The binder, an antibody Fv, covered a largely helical surface of a DUF1330 domain-containing protein from Pseudomonadota and reached onto the neighbouring strands.

Target sequence: MKGYLVLDFSITDFNVFKEYIEKIPQFIHQHGGKYIVQGVVPETMEGDWSPERLVILEFPSPEKAKAFLKDPDAQPLFAIRHDSTKSQLILLKDATRALQYYRDQPVT

Starting design: VH: QVQLQESGAGLVKPSETLSLTCGVAGGSIEWKTWSWIRQPPGKGLEWIGEIFPVKIIVYNPSLKSRVTISVDTSKSQFSLKLSSVTAADTAVYYCARGSFTFKTSSYFAYWGQGTLVTVSS VL: DIQMTQSPSILSASVGDRVTITCRASQSVGNYLAWYQQKPGKAPTLVIYDATKLQSGVPSRFSGTESGTEFTLTISSLQPDDFATYYCQQDKSTPLTFGQGTKLEIK

Modelled complex:
Amino acid sequence: MKGYLVLDFSITDFNVFKEYIEKIPQFIHQHGGKYIVQGVVPETMEGDWSPERLVILEFPSPEKAKAFLKDPDAQPLFAIRHDSTKSQLILLKDATRALQYYRDQPVT
Amino acid sequence: QVQLQESGAGLVKPSETLSLTCGVAGGSIEWKTWSWIRQPPGKGLEWIGEIFPVKIIVYNPSLKSRVTISVDTSKSQFSLKLSSVTAADTAVYYCARGSFTFKTSSYFAYWGQGTLVTVSS
Amino acid sequence: DIQMTQSPSILSASVGDRVTITCRASQSVGNYLAWYQQKPGKAPTLVIYDATKLQSGVPSRFSGTESGTEFTLTISSLQPDDFATYYCQQDKSTPLTFGQGTKLEIK
Repeated sequence: MKGYLVLDFSITDFNVFKEYIEKIPQFIHQHGGKYIVQGVVPETMEGDWSPERLVILEFPSPEKAKAFLKDPDAQPLFAIRHDSTKSQLILLKDATRALQYYRDQPVT
Repeated sequence: QVQLQESGAGLVKPSETLSLTCGVAGGSIEWKTWSWIRQPPGKGLEWIGEIFPVKIIVYNPSLKSRVTISVDTSKSQFSLKLSSVTAADTAVYYCARGSFTFKTSSYFAYWGQGTLVTVSS
Repeated sequence: DIQMTQSPSILSASVGDRVTITCRASQSVGNYLAWYQQKPGKAPTLVIYDATKLQSGVPSRFSGTESGTEFTLTISSLQPDDFATYYCQQDKSTPLTFGQGTKLEIK
């Protein structure tokens, strides 16, 4: 039921990025979102992936997460992030629904 | 109403570490920006650094090698440590909150009362 | 770093005078400019934000202007409560920087 946004980003120009990070939390909150992971520096356990910072946002639903991303008033802030970071963003569905499906399957 | 209060030792010996805490009452510490600013007696204001949302911390380059700013959300506090102090670090130290609306720049509308820290033998 | 230069450093004036304090940025800061008032022994208080906008609760005799990299704070009719030190501050670029201050004194 929950939607998760996972953002992997590296800041290329902090003075441009500053406005985004100051203002974007209020839009996240307006769509019912919250920070689950607040831009921590991950420790690489396997492989070559070494992100500078990782953010995970939880929303009440995938539809709320998409509504946040489509909010017309937030678009200037997203443009700021695009211009001031090297970033990638994905949406994940609620793990609870995935676990419900797996519970119905035999465990070998 | 947001209220800020600096606390810590008012006297620090040269070469030691200055350590201050800002307590935040009457509002959430999360999703805001929090700054340390200092003022030597009879002189102007100097920005030390700021914590942005998602714990991104930016320091004044003039102090970067000696300064650490941190936040403890469970205690509604943020802190300043300044290492290897000299007499030049004697100042009133203020904590402040960045304020803004969607259509404005940020500015400091909320300040602590300030605390004097003296560096003396 | 963006340097903020205020003039004059000290301004002597009488109650009822119109006074103007100038702040110049070393490079463009847009309207990311604030003015603060500070009385002895007290923390600074915000007067103007966004270069020209009056903070809530500040008397209307205060005003700010912007022209390129030059900013002014004007008090149209000076009151006894207005004798203080005034600082401009840019919020365009880190490090955030203040002007060196203008002390407004009774003549």

Numbering runs sequentially along each chain rather than following an antibody scheme. The target's helices presented hydrophobic F14, F17, I21, P25 and F27 among polar N15 and charged K18, E22 and K23, while its strands contributed Y35, Q38, R53 and V55. The heavy-chain loops covered most of this surface, and light-chain CDR-L3 lay near F14, N15 and K18. All structures and effects on binding described here were predicted by a model, not measured in a laboratory.

## Round 1

Heavy-chain I56H and light-chain T94L together were expected to hurt binding badly. In CDR-H2, I56 had rested against target F14, F17 and R53, while T94 in CDR-L3 had touched F14 and hydrogen-bonded to N15. The variant could not be placed reliably. Histidine is more polar than isoleucine, and leucine lacks threonine's hydroxyl, so either edit could have been responsible. The start remained the working design.

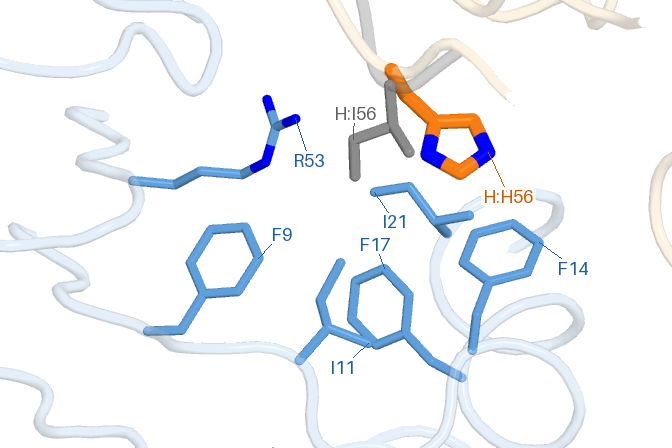
Heavy-chain I56H laid onto the earlier pose, with the old side chain gray, the new one orange, and target residues including F14, F17 and R53 blue. Only one of the repeated predictions is pictured each time, with dashes for its possible hydrogen bonds; a bond that most other predictions lack is treated as absent in the text.

## Round 2

On its own, light-chain T94N was expected to hurt severely and was dropped. No dependable pose emerged. Asparagine can form hydrogen bonds, so polarity alone seemed insufficient: threonine's compact, branched shape probably let it meet target N15 and F14 at once.

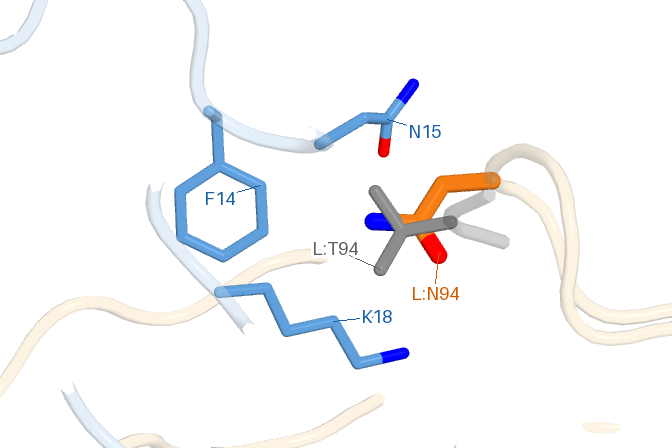
Light-chain T94N beside target F14, N15 and K18.

## Round 3

Heavy-chain E50A came with heavy-chain F102Y, a pair expected to hurt greatly. E50 had sat near the like-charged target E22, while F102 in CDR-H3 had leaned on target F27 and made a backbone hydrogen bond to K23. Any relief from removing the acid was apparently outweighed, perhaps by the space alanine left or by tyrosine's added hydroxyl. The uncertain pose left the cause open, and neither edit was kept.

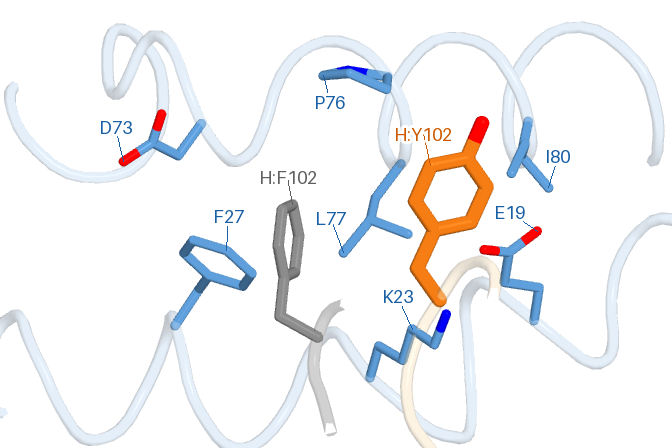
Heavy-chain F102Y laid onto the earlier pose near target K23, F27 and L77.

## Round 4

Combining heavy-chain T104Q with light-chain D91Y was expected to hurt substantially, so both were discarded. T104 had made a backbone hydrogen bond to target K23, and D91 had formed a salt bridge with K18 despite lying near E22. Tyrosine cannot replace that charge pairing and needs more room. Still, with no reliable pose, the longer glutamine could not be ruled out as the cause.

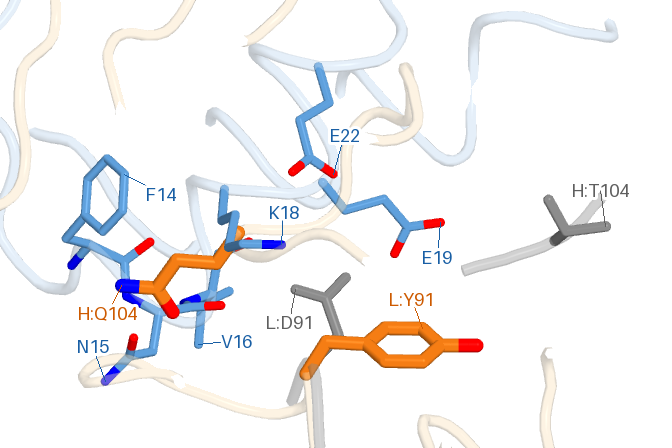
Heavy-chain T104Q and light-chain D91Y laid onto the earlier pose near target K18, E19 and E22.

## Round 5

Heavy-chain S106G was expected to make little difference. This CDR-H3 serine had only grazed target K18 and E22, and glycine still brushed E22, suggesting that the hydroxyl contributed little in this setting. The working design kept serine.

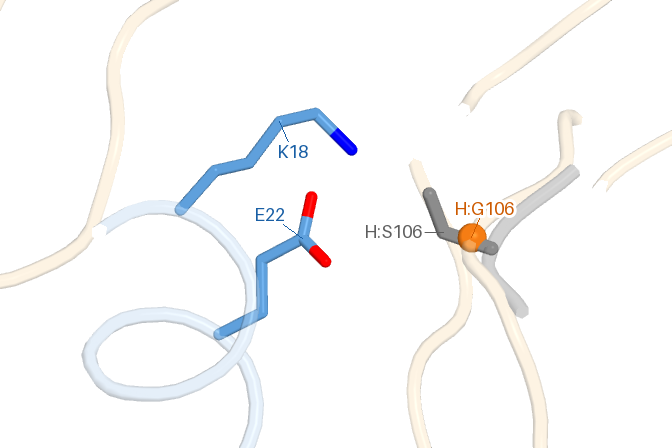
Heavy-chain S106G beside target K18 and E22.

## Round 6

The single edit heavy-chain V54L was expected to hurt and was set aside. In CDR-H2, valine had nestled among target I21, Y35, Q38 and V55, where helix met strands. Leucine is also hydrophobic but reaches farther, which this design may not have accommodated. Its placement was too uncertain to tell.

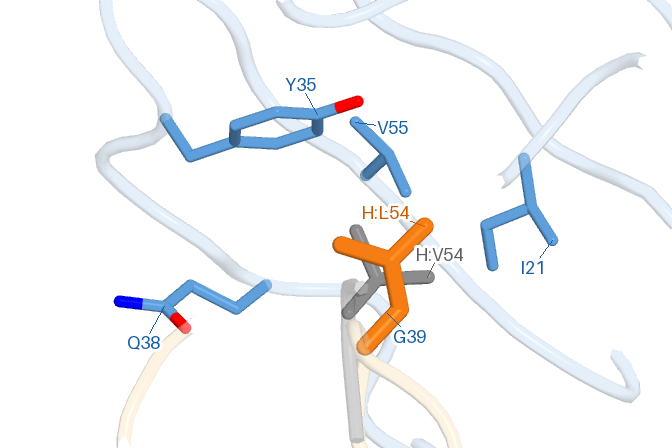
Heavy-chain V54L among target I21, Y35, Q38 and V55.

## Round 7

Heavy-chain W31G and F52Y were jointly expected to hurt a great deal. W31 in CDR-H1 had covered target P25 and Y35, and F52 in CDR-H2 had sat centrally against F14, K18, I21 and E22. Glycine removed a broad packing surface, while tyrosine added a hydroxyl in close quarters. Either might explain why no convincing pose appeared, and the working design stayed unchanged.

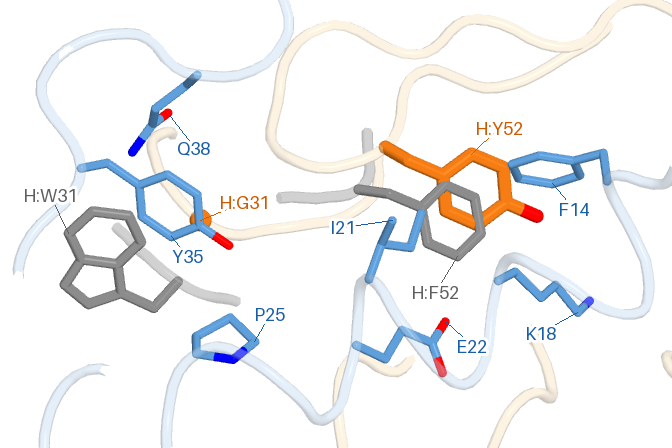
Heavy-chain W31G and F52Y with target F14, I21, P25 and Y35.

## Round 8

Heavy-chain F102M was expected to help and entered the working design. Methionine preserved the backbone hydrogen bond to target K23 and the contact with F27, and added packing against K23 and Q26. A flexible hydrophobic chain probably followed this helical surface better than a rigid ring. Even charged or polar residues such as lysine and glutamine offer carbon segments to pack against.

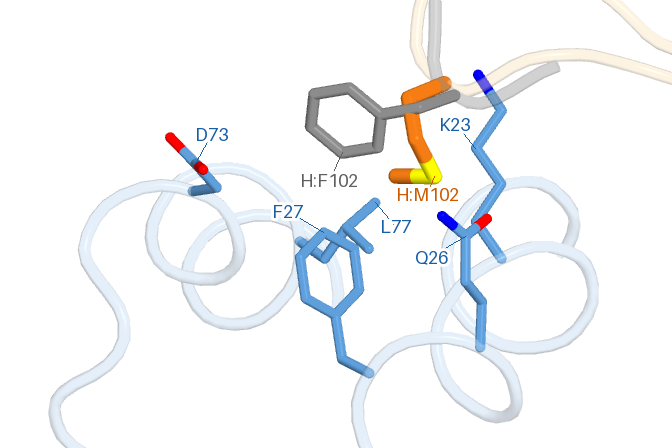
Heavy-chain F102M beside target K23, Q26 and F27.

## Round 9

Heavy-chain V54T was expected to hurt sharply, and valine stayed. It had been touching target I21, Y35 and Q38, whereas the variant had no trustworthy placement. Threonine has nearly valine's shape, with a hydroxyl replacing a methyl, so the result pointed to a need for nonpolar character here.

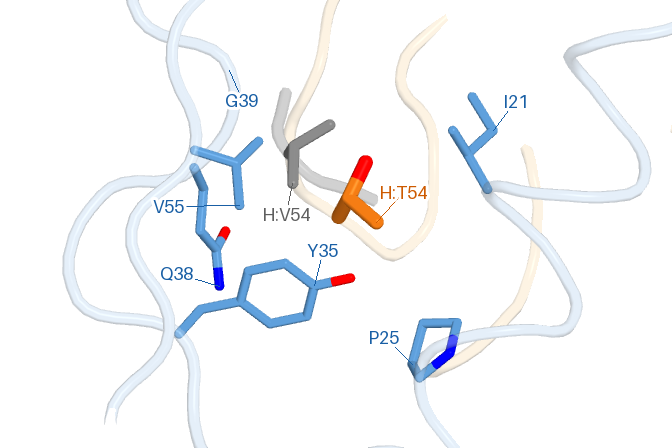
Heavy-chain V54T among target I21, Y35 and Q38.

## Round 10

Together, heavy-chain W31F and light-chain S93N were expected to help, and both were carried forward. In the working design, W31 had contacted target Y35 and Q38; the smaller phenylalanine also reached P25 and H29. Light-chain N93 settled against target N15, which serine had by then only skimmed, and light-chain D91 gained a backbone hydrogen bond to K18. Both sites appeared to fit more closely, so neither edit could take sole credit.

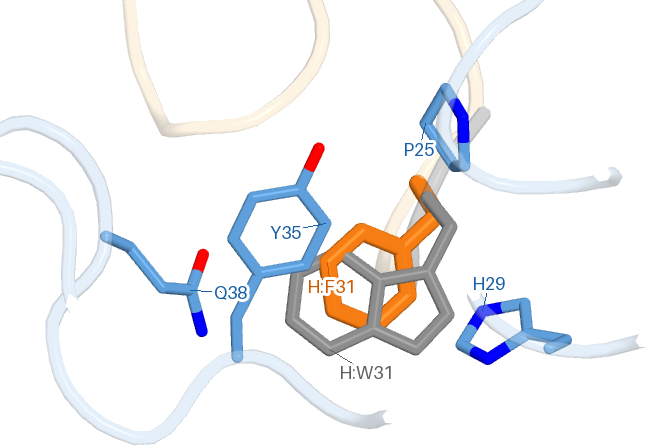
Heavy-chain W31F against target P25, H29, Y35 and Q38.

## Round 11

Pairing heavy-chain E30D with heavy-chain M102Y was expected to hurt, and neither was retained. The shorter aspartate lost glutamate's faint contact with target Q38. Tyrosine touched Q26 and F27 and made a backbone hydrogen bond to K23, but lacked methionine's packing against that lysine. Heavy-chain P53 also lost its contact with target P25. A looser fit was plausible, though the two edits' effects could not be separated.

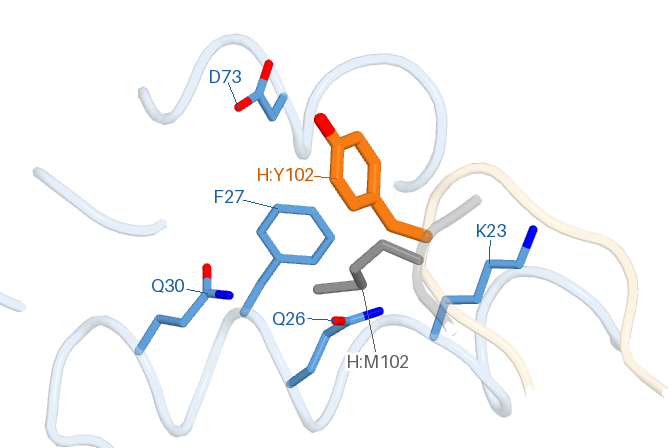
Heavy-chain M102Y beside target K23, Q26 and F27.

## Round 12

Heavy-chain F52R plus heavy-chain V54T was expected to hurt heavily and was rejected. Arginine put a charge where a ring had met target F14, K18, I21 and E22, and threonine again brought polarity toward I21 and Y35. No credible pose resulted. Since V54T had already been damaging alone, this round said little about arginine itself.

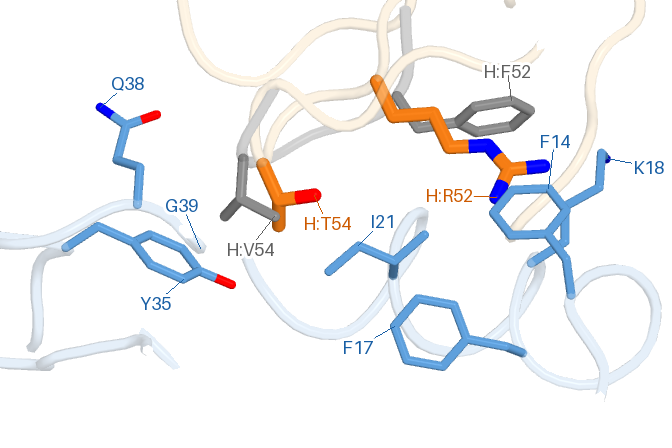
Heavy-chain F52R and V54T laid onto the earlier pose near target F14, K18, I21 and Y35.

## Round 13

By itself, heavy-chain E30H was expected to hurt severely, leaving the working design as it was. Glutamate had made only glancing contact with target Q38, yet the histidine variant could not be positioned with confidence. The contacts did not explain so large an effect.

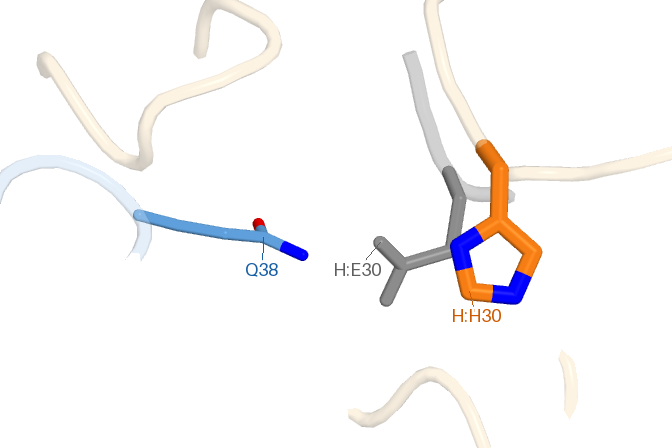
Heavy-chain E30H near target Q38.

## Round 14

Heavy-chain V54L and G98K, made together, were expected to help, and both joined the working design. Leucine kept valine's contacts with target I21, Y35 and Q38. In CDR-H3, where glycine had made no consistent contact, lysine formed a salt bridge with target E22. Heavy-chain T33 and S106 gained hydrogen bonds to that glutamate, and light-chain D91 no longer lay close to it, although heavy-chain P53 lost its packing against target P25.

Because V54L alone had been unfavorable in round 6, the new partners for E22 were the likelier explanation. That remained an inference, since G98K was never tried alone and the working design had changed in between.

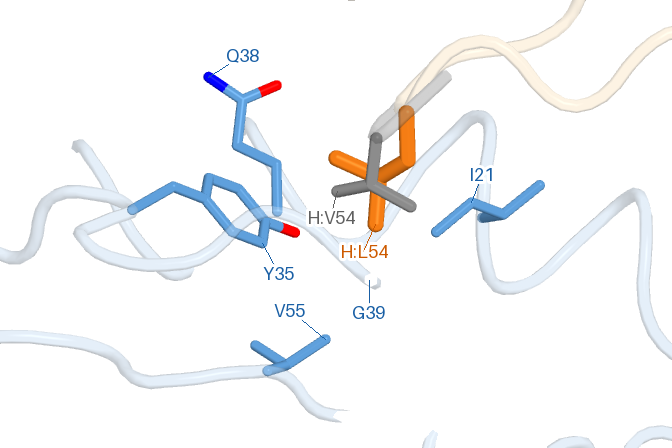
Heavy-chain V54L with target I21, Y35, Q38 and V55.

## Round 15

Heavy-chain L54G with light-chain K92D was expected to hurt badly, and both were dropped. Glycine made backbone hydrogen bonds with target Q38 and G39 but gave up leucine's packing against I21, Y35 and Q38. Heavy-chain I56 shifted from target F14 to I21, and heavy-chain P53 regained P25. Light-chain position 92 stayed at the fringe of target N15 and K18. Lost hydrophobic packing probably outweighed the new bonds, though the charge reversal may also have mattered.

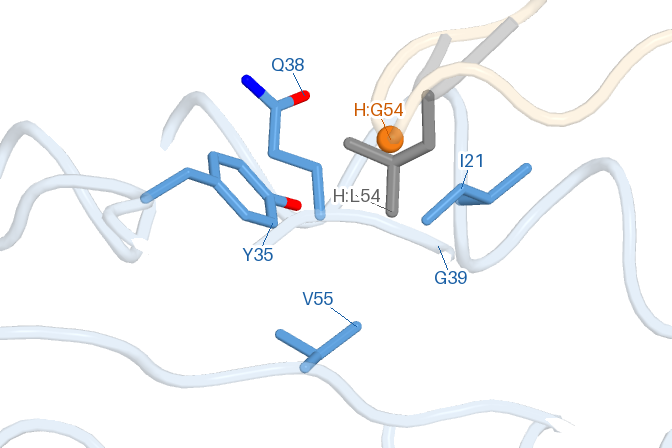
Heavy-chain L54G among target I21, Y35, Q38 and G39.

## The best design and what the target wants

The working design from round 14 was the best overall: VH: QVQLQESGAGLVKPSETLSLTCGVAGGSIEFKTWSWIRQPPGKGLEWIGEIFPLKIIVYNPSLKSRVTISVDTSKSQFSLKLSSVTAADTAVYYCARKSFTMKTSSYFAYWGQGTLVTVSS VL: DIQMTQSPSILSASVGDRVTITCRASQSVGNYLAWYQQKPGKAPTLVIYDATKLQSGVPSRFSGTESGTEFTLTISSLQPDDFATYYCQQDKNTPLTFGQGTKLEIK

It carried heavy-chain W31F, V54L, G98K and F102M with light-chain S93N. Together these were expected to help greatly relative to the start, although the predicted interface was only moderately confident.

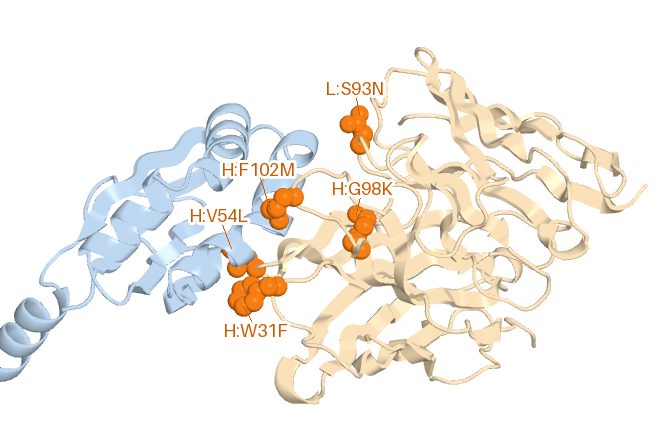
The whole final complex, with the target pale blue, the binder pale orange and side chains that differ from the start as orange spheres.

The predictions favored a hydrophobic CDR-H2, with heavy-chain F52 over target F14 and I21, and heavy-chain I56 and V58 against F14. Heavy-chain position 54 suited an aliphatic side chain facing target I21, Y35 and Q38: valine, or leucine in the design that also had K98. Around this core, the favored heavy-chain residues were flexible M102 along target K23, Q26 and F27, and aromatic F31 against P25, H29 and Y35, the latter tested only alongside light-chain N93.

For the polar surface, the predictions favored complementary partners: heavy-chain K98 and nearby hydroxyls for target E22, acidic light-chain D91 for K18, and small polar light-chain N93 and T94 for N15. The clearest edits to avoid were heavy-chain V54T and E30H and light-chain T94N, each strongly disfavored alone. Paired edits argued more tentatively against glycine at heavy-chain 31 or 54, tyrosine at heavy-chain 102, more polar residues at heavy-chain 52 or 56, and giving up the salt bridge to target K18.